# Tuning a nanobody against 8-oxo-dGTP diphosphatase

The target is 8-oxo-dGTP diphosphatase from Pseudomonadota.

Target sequence: MGQNKVVAAIIKKNNLFLIVQRNRNKHLGLKWEFPGGKVLSNETSKEALIREIKEELNVTINVQEKIAEEKYKDDKIDIVLHYFLCTLQNGSMVLNEHENFAWVKKKDFNKYNFAEGDGNILSLL

Starting nanobody, numbered sequentially along the chain: QVQLQESGGGLVQAGGSLRLSCAASGNTSNKYVMGWYRQAPGKERELVASITYDGSTKYADSVKGRFTISRDNAKNTVYLQMNSLKPEDTAVYYCAAKPRVDIDDVEEGKPHRNYWGQGTQVTVSS

In silico complex, binder last:
Amino acid sequence: MGQNKVVAAIIKKNNLFLIVQRNRNKHLGLKWEFPGGKVLSNETSKEALIREIKEELNVTINVQEKIAEEKYKDDKIDIVLHYFLCTLQNGSMVLNEHENFAWVKKKDFNKYNFAEGDGNILSLL
Amino acid sequence: QVQLQESGGGLVQAGGSLRLSCAASGNTSNKYVMGWYRQAPGKERELVASITYDGSTKYADSVKGRFTISRDNAKNTVYLQMNSLKPEDTAVYYCAAKPRVDIDDVEEGKPHRNYWGQGTQVTVSS
């Protein structure tokens, strides 16, 4: 069918961005990324992002503006990534799906092995 | 560092019981949510039960009323009592320690990872 729509949260607190490490058993395992997931039928991009972040990280976000859109295709997936600026509400983070997380400055993104689909967003932040 | 060692798996007849244990190395007490996860062949790993340091628990719907998670904080050990076992409970069971980090305690560049045990096989025969 058409390309799958994936939403990703650019969660910013002060001058730090939240990045997460993909589950070792998934496609592109152990690569770093911005958290998010597929938009399901019967939900908006904002609703999907709030749901995904709660499921994956056990926190609630405020979704702000969309800041970028990137296509990504490899032998396993064919997606369009929609990136939204987000802020955190209260709570405690627990990784329900990811291996690791870190809060990083923009200048330190190059220290992390990001999934290829997230390459271009790093320069726009 | 956290190391987790599961024990107590094995072969059991349907309707039987097993008790899994997960010994954690080090003093990891109050900053981790401890849990049992399982993975059957061809399926994704799923939460079975979790427990916080203060004793709050969660259970998968498929195991409520049959399984009980508990912890002994003095022994740094988490248990899963599995009663009324069914063939569909057959899986590799993993212990996990997942950090719980307050979003107000943001620290630049500090990674926060989950820790997993090696897994223990539970096989329930009909």

All structures here are computed rather than measured, as is every verdict on whether a change raises, lowers or preserves binding.

## Design 1

The starting nanobody is the first template, and the replacement is N to Y at position 114, in CDR3. The asparagine packs against target L95 and hydrogen-bonds to the backbone of L95, H98 and E99.

With tyrosine here, affinity is predicted to fall. The model cannot place this binder reliably, so there are no new contacts to read. The ring may be too bulky for a spot so close to the target's backbone. The template stays.

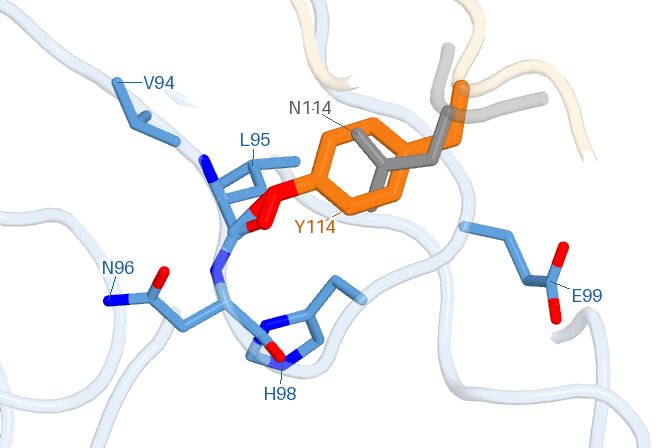
N to Y at binder position 114 near target L95, H98 and E99, with the old side chain gray, the new one orange and target residues blue. Dashes in these pictures mark polar contacts in a single prediction; the text follows the consensus of the predictions, so the two can differ.

## Design 2

The replacement is E to P at position 108, in CDR3. The glutamate rests on target L16 and K105 and forms a salt bridge with K105, but also lies near the target's negatively charged D108.

Judged against the template, the modelled hold on the target is firmer. Proline keeps the packing while shedding both the salt bridge and the like-charge pairing. Binder V106 now reaches target L16, though binder I103 loses a backbone hydrogen bond to target G91. A neutral residue may sit more easily between opposing charges. This design becomes the template.

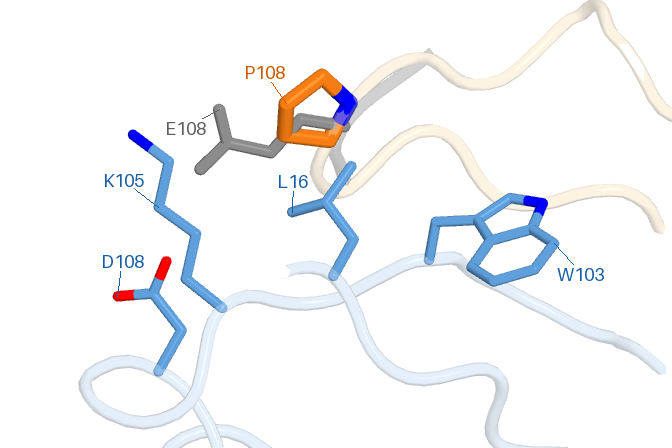
E to P at binder position 108, beside target L16, K105 and D108.

## Design 3

Next come R to I at position 100 and P to E at position 108. The CDR3 arginine lies against target S92 and V94, and the proline against L16 and K105.

Following these replacements, the complex shows unchanged predicted binding. Isoleucine touches only V94, and glutamate recovers both its salt bridge and its awkward neighbor, target D108. Since glutamate alone fares worse than proline, isoleucine may be compensating. Neither is carried forward.

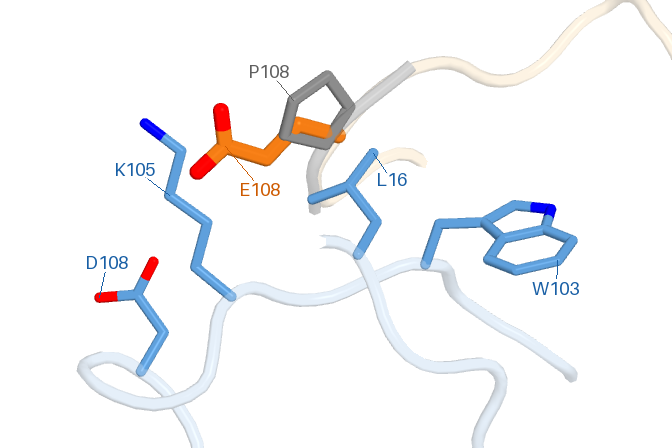
P to E at binder position 108, with target L16, K105 and D108.

## Design 4

The replacement is G to S at position 109, in CDR3, where the binder's backbone hydrogen-bonds to that of target W103.

Compared with the template, serine produces equivalent computed binding. The bond survives, although binder P108 slips off target K105 and binder R113 loses a hydrogen bond to target N100. There seems to be room for a small side chain, but no benefit, so glycine stays.

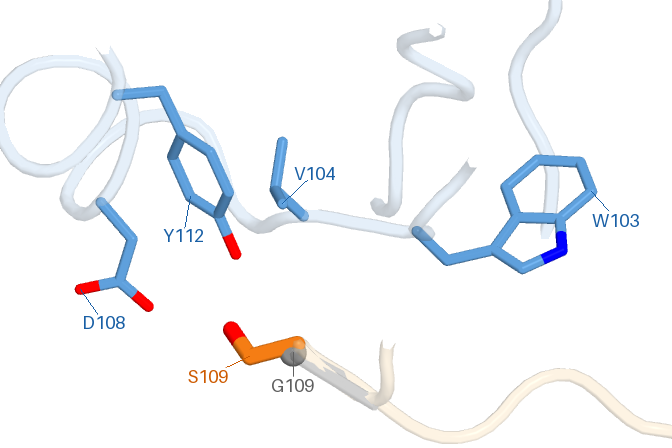
G to S at binder position 109, near target W103, V104 and D108.

## Design 5

This design pairs I to R at position 103 with K to Q at position 110, both in CDR3. The isoleucine packs against target L88 and N90, while the lysine only grazes F101 and A102.

Should the binder carry both, its affinity is expected to fall sharply. No trustworthy binding geometry emerges. Putting a long, charged side chain against a leucine is a plausible cause, but the replacements are not separated. Both are dropped.

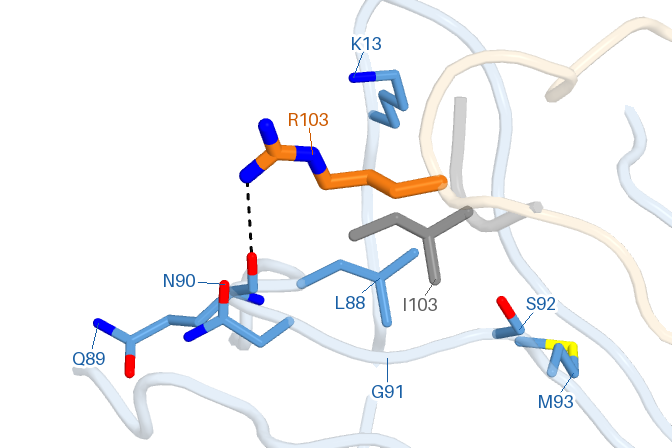
I to R at binder position 103, among target K13, L88 and N90.

## Design 6

The replacements are R to V at position 100 and P to E at position 111, in CDR3. The arginine contacts target S92 and V94, and the proline just brushes N100, F101 and A102.

Against the template, this variant's predicted grip is firmer. Valine keeps a hydrophobic contact with V94. Glutamate packs against target W32 and N100 and hydrogen-bonds to N100, while binder K98 switches its hydrogen bond from target L95 to N96. Filling a lightly used site with a longer polar side chain probably helps, though valine may share the credit. This design becomes the template.

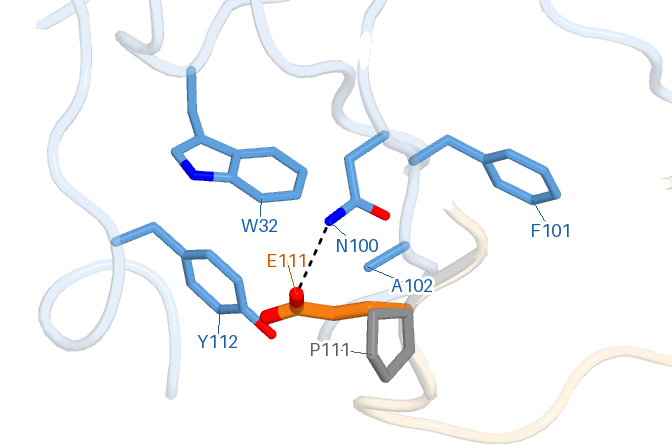
P to E at binder position 111, with target W32, N100 and A102.

## Design 7

The replacement is D to P at position 102, a CDR3 residue with no lasting target contact.

After this change, modelled binding is unchanged. Proline skims target S92, and binder D104 loses its salt bridge to target K13. The loop apparently tolerates a more rigid residue here. The template stays.

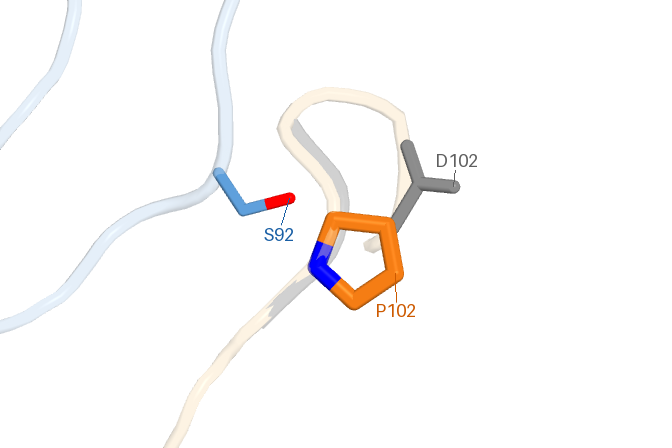
D to P at binder position 102, next to target S92.

## Design 8

The replacement is D to K at position 104, reversing the charge of the CDR3 residue that forms a salt bridge with target K13.

Lysine gives predicted binding equivalent to the template's, despite making no stable contact. The bridge evidently contributes little, perhaps because water competes for both charges. The aspartate is kept.

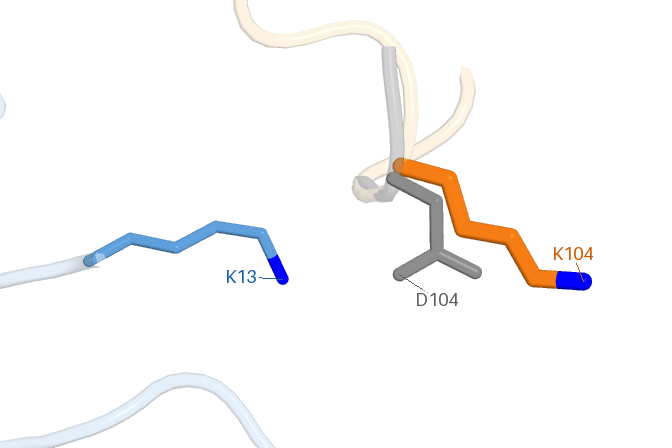
D to K at binder position 104, opposite target K13.

## Design 9

The replacement is P to A at position 108, where proline leans on target L16 and K105.

With alanine, affinity is expected to hold steady. It touches the same residues, which suggests that a compact, neutral side chain is enough and proline's rigidity is optional. Proline remains in the template.

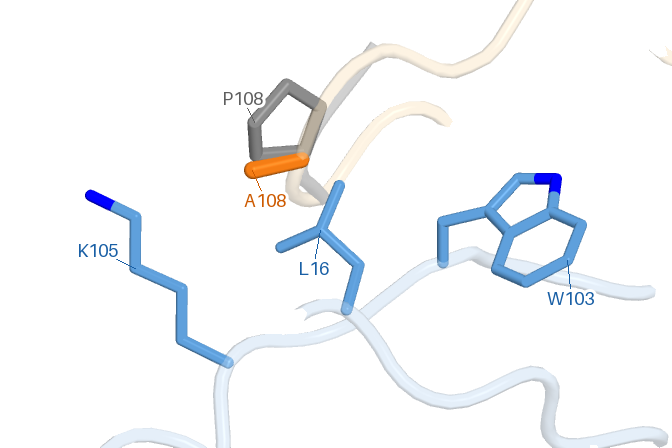
P to A at binder position 108, beside target L16 and K105.

## Design 10

The replacement is G to F at position 109, the binder's backbone partner for target W103.

Judged against the template, the computed hold is looser. The backbone bond persists and the ring meets target D108, but binder P108 leaves target K105 and binder K98 lets go of target N96. Serine also costs the K105 contact without a penalty, so the likelier problem is a large hydrophobic ring against an acidic residue. The replacement is dropped.

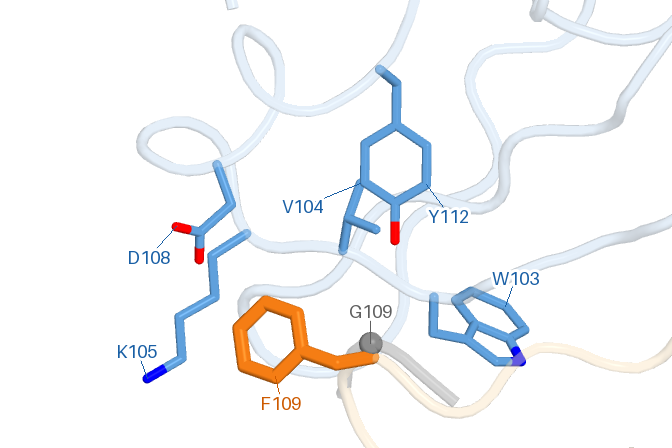
G to F at binder position 109, near target W103, K105 and D108.

## Design 11

This design combines T to I at position 28, in CDR1, with D to G at position 54, in CDR2. Neither residue touches the target consistently.

Following both replacements, the complex shows unchanged predicted binding. The new residues also stay clear of the target, which probably explains why, although binder K98 trades target V94 and N96 for the backbone of L95. Neither is kept.

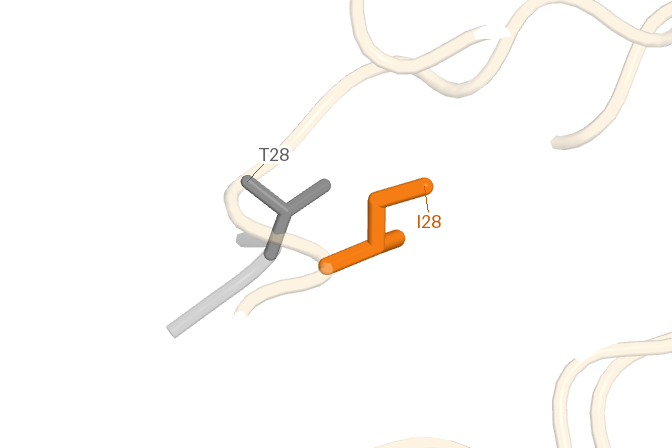
T to I at binder position 28, with no target residue close enough to draw.

## Design 12

The replacements are N to D at position 30, in CDR1, and P to E at position 108. The asparagine has no regular partner, while the proline sits on target L16 and K105.

Together they produce equivalent modelled binding. Aspartate stays off the target, and glutamate again pairs with K105 close to target D108. The contacts do not explain why glutamate carries no evident cost this time, so the advantage of a neutral residue may depend on context. The template stays.

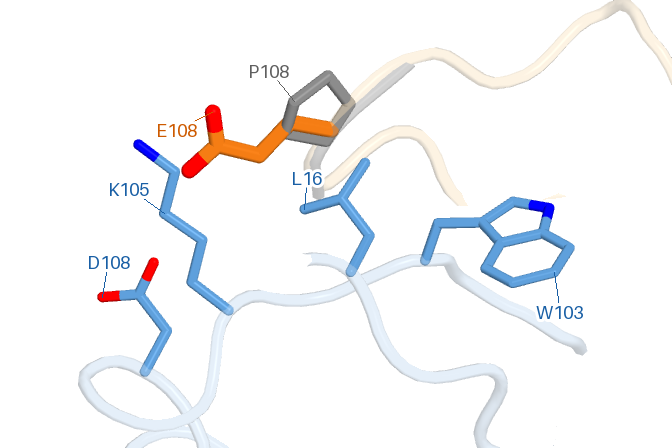
P to E at binder position 108, facing target L16, K105 and D108.

## Design 13

Here I to F at position 103 joins N to Y at position 114. The isoleucine rests on target L88 and N90, and the asparagine hydrogen-bonds to the backbone of L95, H98 and E99.

Should the binder carry both rings, its affinity is predicted to drop steeply. Phenylalanine spreads across target L88 through G91, and tyrosine packs on L95 but loses the bond to H98. Binder V33 and K98 both come away from target V94, so the added bulk may be displacing the nanobody. Tyrosine already fares poorly alone, leaving phenylalanine's share uncertain. Both are dropped.

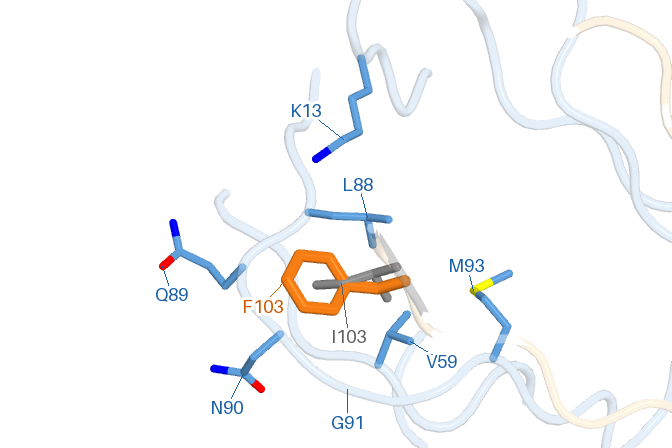
I to F at binder position 103, along target L88, Q89, N90 and G91.

## Design 14

The replacement is N to G at position 114, removing the side chain that hydrogen-bonds to the backbone of target L95 and H98.

Relative to the template, the predicted hold is looser. Only the backbone bond to target E99 remains at this position. New contacts elsewhere, such as binder R45 against target N25, apparently cannot make up for leaving the site empty. Asparagine stays.

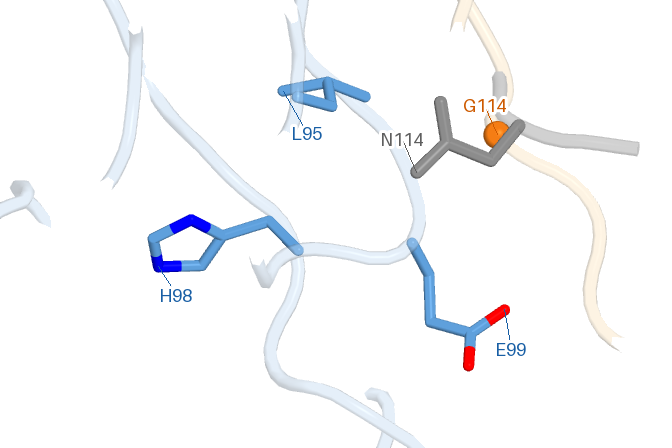
N to G at binder position 114, with target L95, H98 and E99.

## Design 15

The replacements are V to I at position 33, in CDR1, and N to L at position 114. The valine touches target V94, and the asparagine bonds to the backbone of L95, H98 and E99.

Following this pair, computed binding is unchanged. Isoleucine still meets V94. Leucine keeps the E99 backbone bond and packs against L95 in place of asparagine's side-chain hydrogen bonds. Unless isoleucine is masking a loss, size seems to matter more than polarity at 114. The template stays.

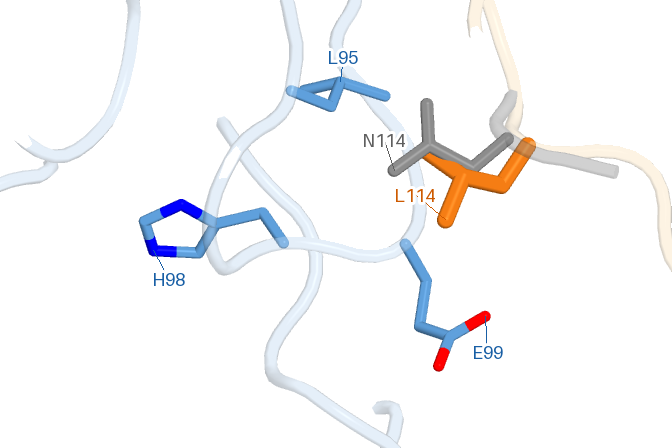
N to L at binder position 114, against target L95, H98 and E99.

## Design 16

This design makes E to P at position 111 and H to Q at position 112, in CDR3. The glutamate engages target W32 and N100. The histidine packs on target F101 and uses its backbone to hydrogen-bond with N100 and F101.

Compared with the template, the pair produces much looser predicted binding. Glutamine preserves the histidine's contacts, whereas proline gives up W32 and N100 and rests only on target A102. That points to the loss of glutamate, although glutamine is not tested alone. Neither is kept.

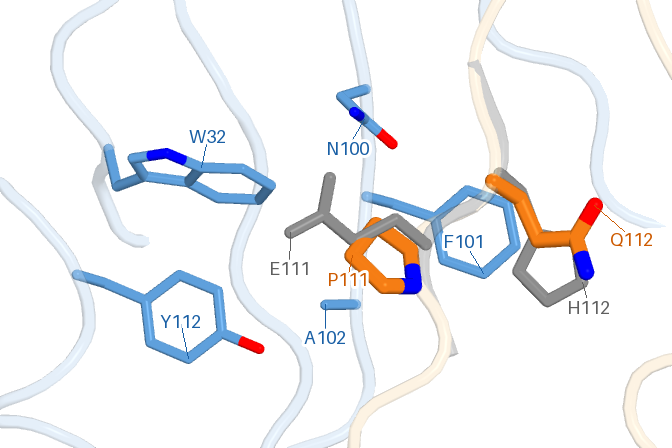
E to P at binder position 111 and H to Q at 112, near target W32, N100, F101 and A102.

## Design 17

The replacements are V to E at position 101, in CDR3, and H to M at position 112. Both original residues pack on target F101. Valine's backbone bonds to target M93, and histidine's to N100 and F101.

With both changes, affinity is expected to hold steady. The new glutamate loses its packing, and methionine keeps F101 but loses the bond to N100. Binder E111 leaves target W32 and picks up A102 and Y112. The backbone bonds to M93 and F101 survive, which may explain the tolerance. The template stays.

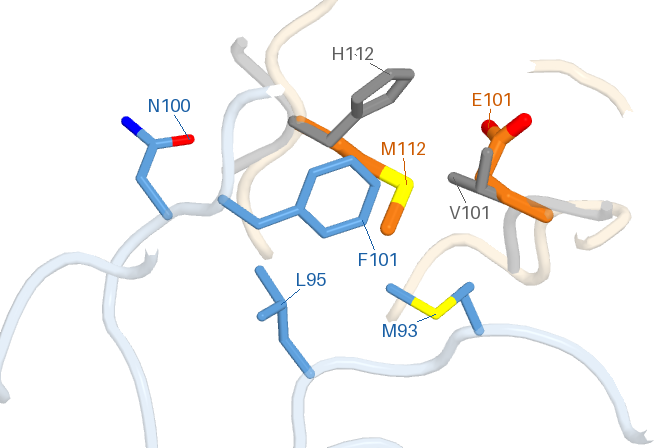
V to E at binder position 101 and H to M at 112, with target M93, N100 and F101.

## What the target wants

The best design overall is design 6, carrying R to V at position 100, E to P at position 108 and P to E at position 111. Its modelled interface is confident, and it is predicted to bind far better than the starting nanobody.

Final sequence: QVQLQESGGGLVQAGGSLRLSCAASGNTSNKYVMGWYRQAPGKERELVASITYDGSTKYADSVKGRFTISRDNAKNTVYLQMNSLKPEDTAVYYCAAKPVVDIDDVEPGKEHRNYWGQGTQVTVSS

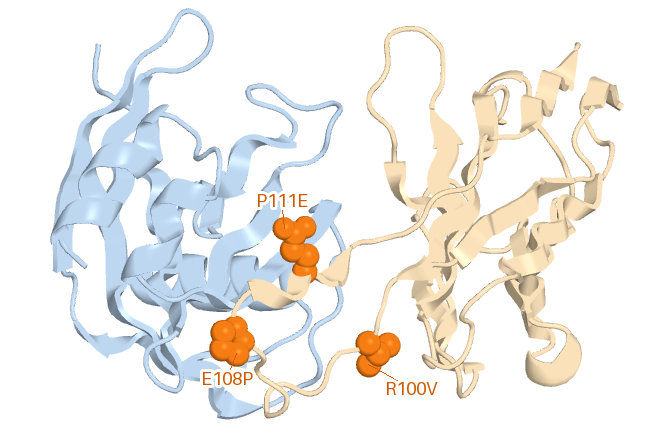
The final complex, with the target pale blue, the binder pale orange and the side chains that differ from the start as orange spheres.

CDR3 carries nearly the whole interface. The predictions favor preserving the backbone hydrogen bonds from binder positions 101, 109, 112 and 114 to target M93, W103, F101 and E99, respectively. Around these, they favor compact hydrophobic residues: binder V33 and V100 at target V94, I103 at target L88, and V106 near target L16 and W103.

At binder position 111, they favor glutamate reaching target N100, though that evidence comes from paired replacements. Position 108 does well with proline or alanine, 109 with glycine or serine, and 114 with a medium-sized residue such as asparagine or perhaps leucine. The salt bridges to target K13 and K105 appear dispensable.

The predictions argue against aromatic bulk at binder positions 109 and 114, and against glycine at 114. Arginine or phenylalanine at 103, and proline at 111 alongside glutamine at 112, also look best avoided, though these were judged only in combination.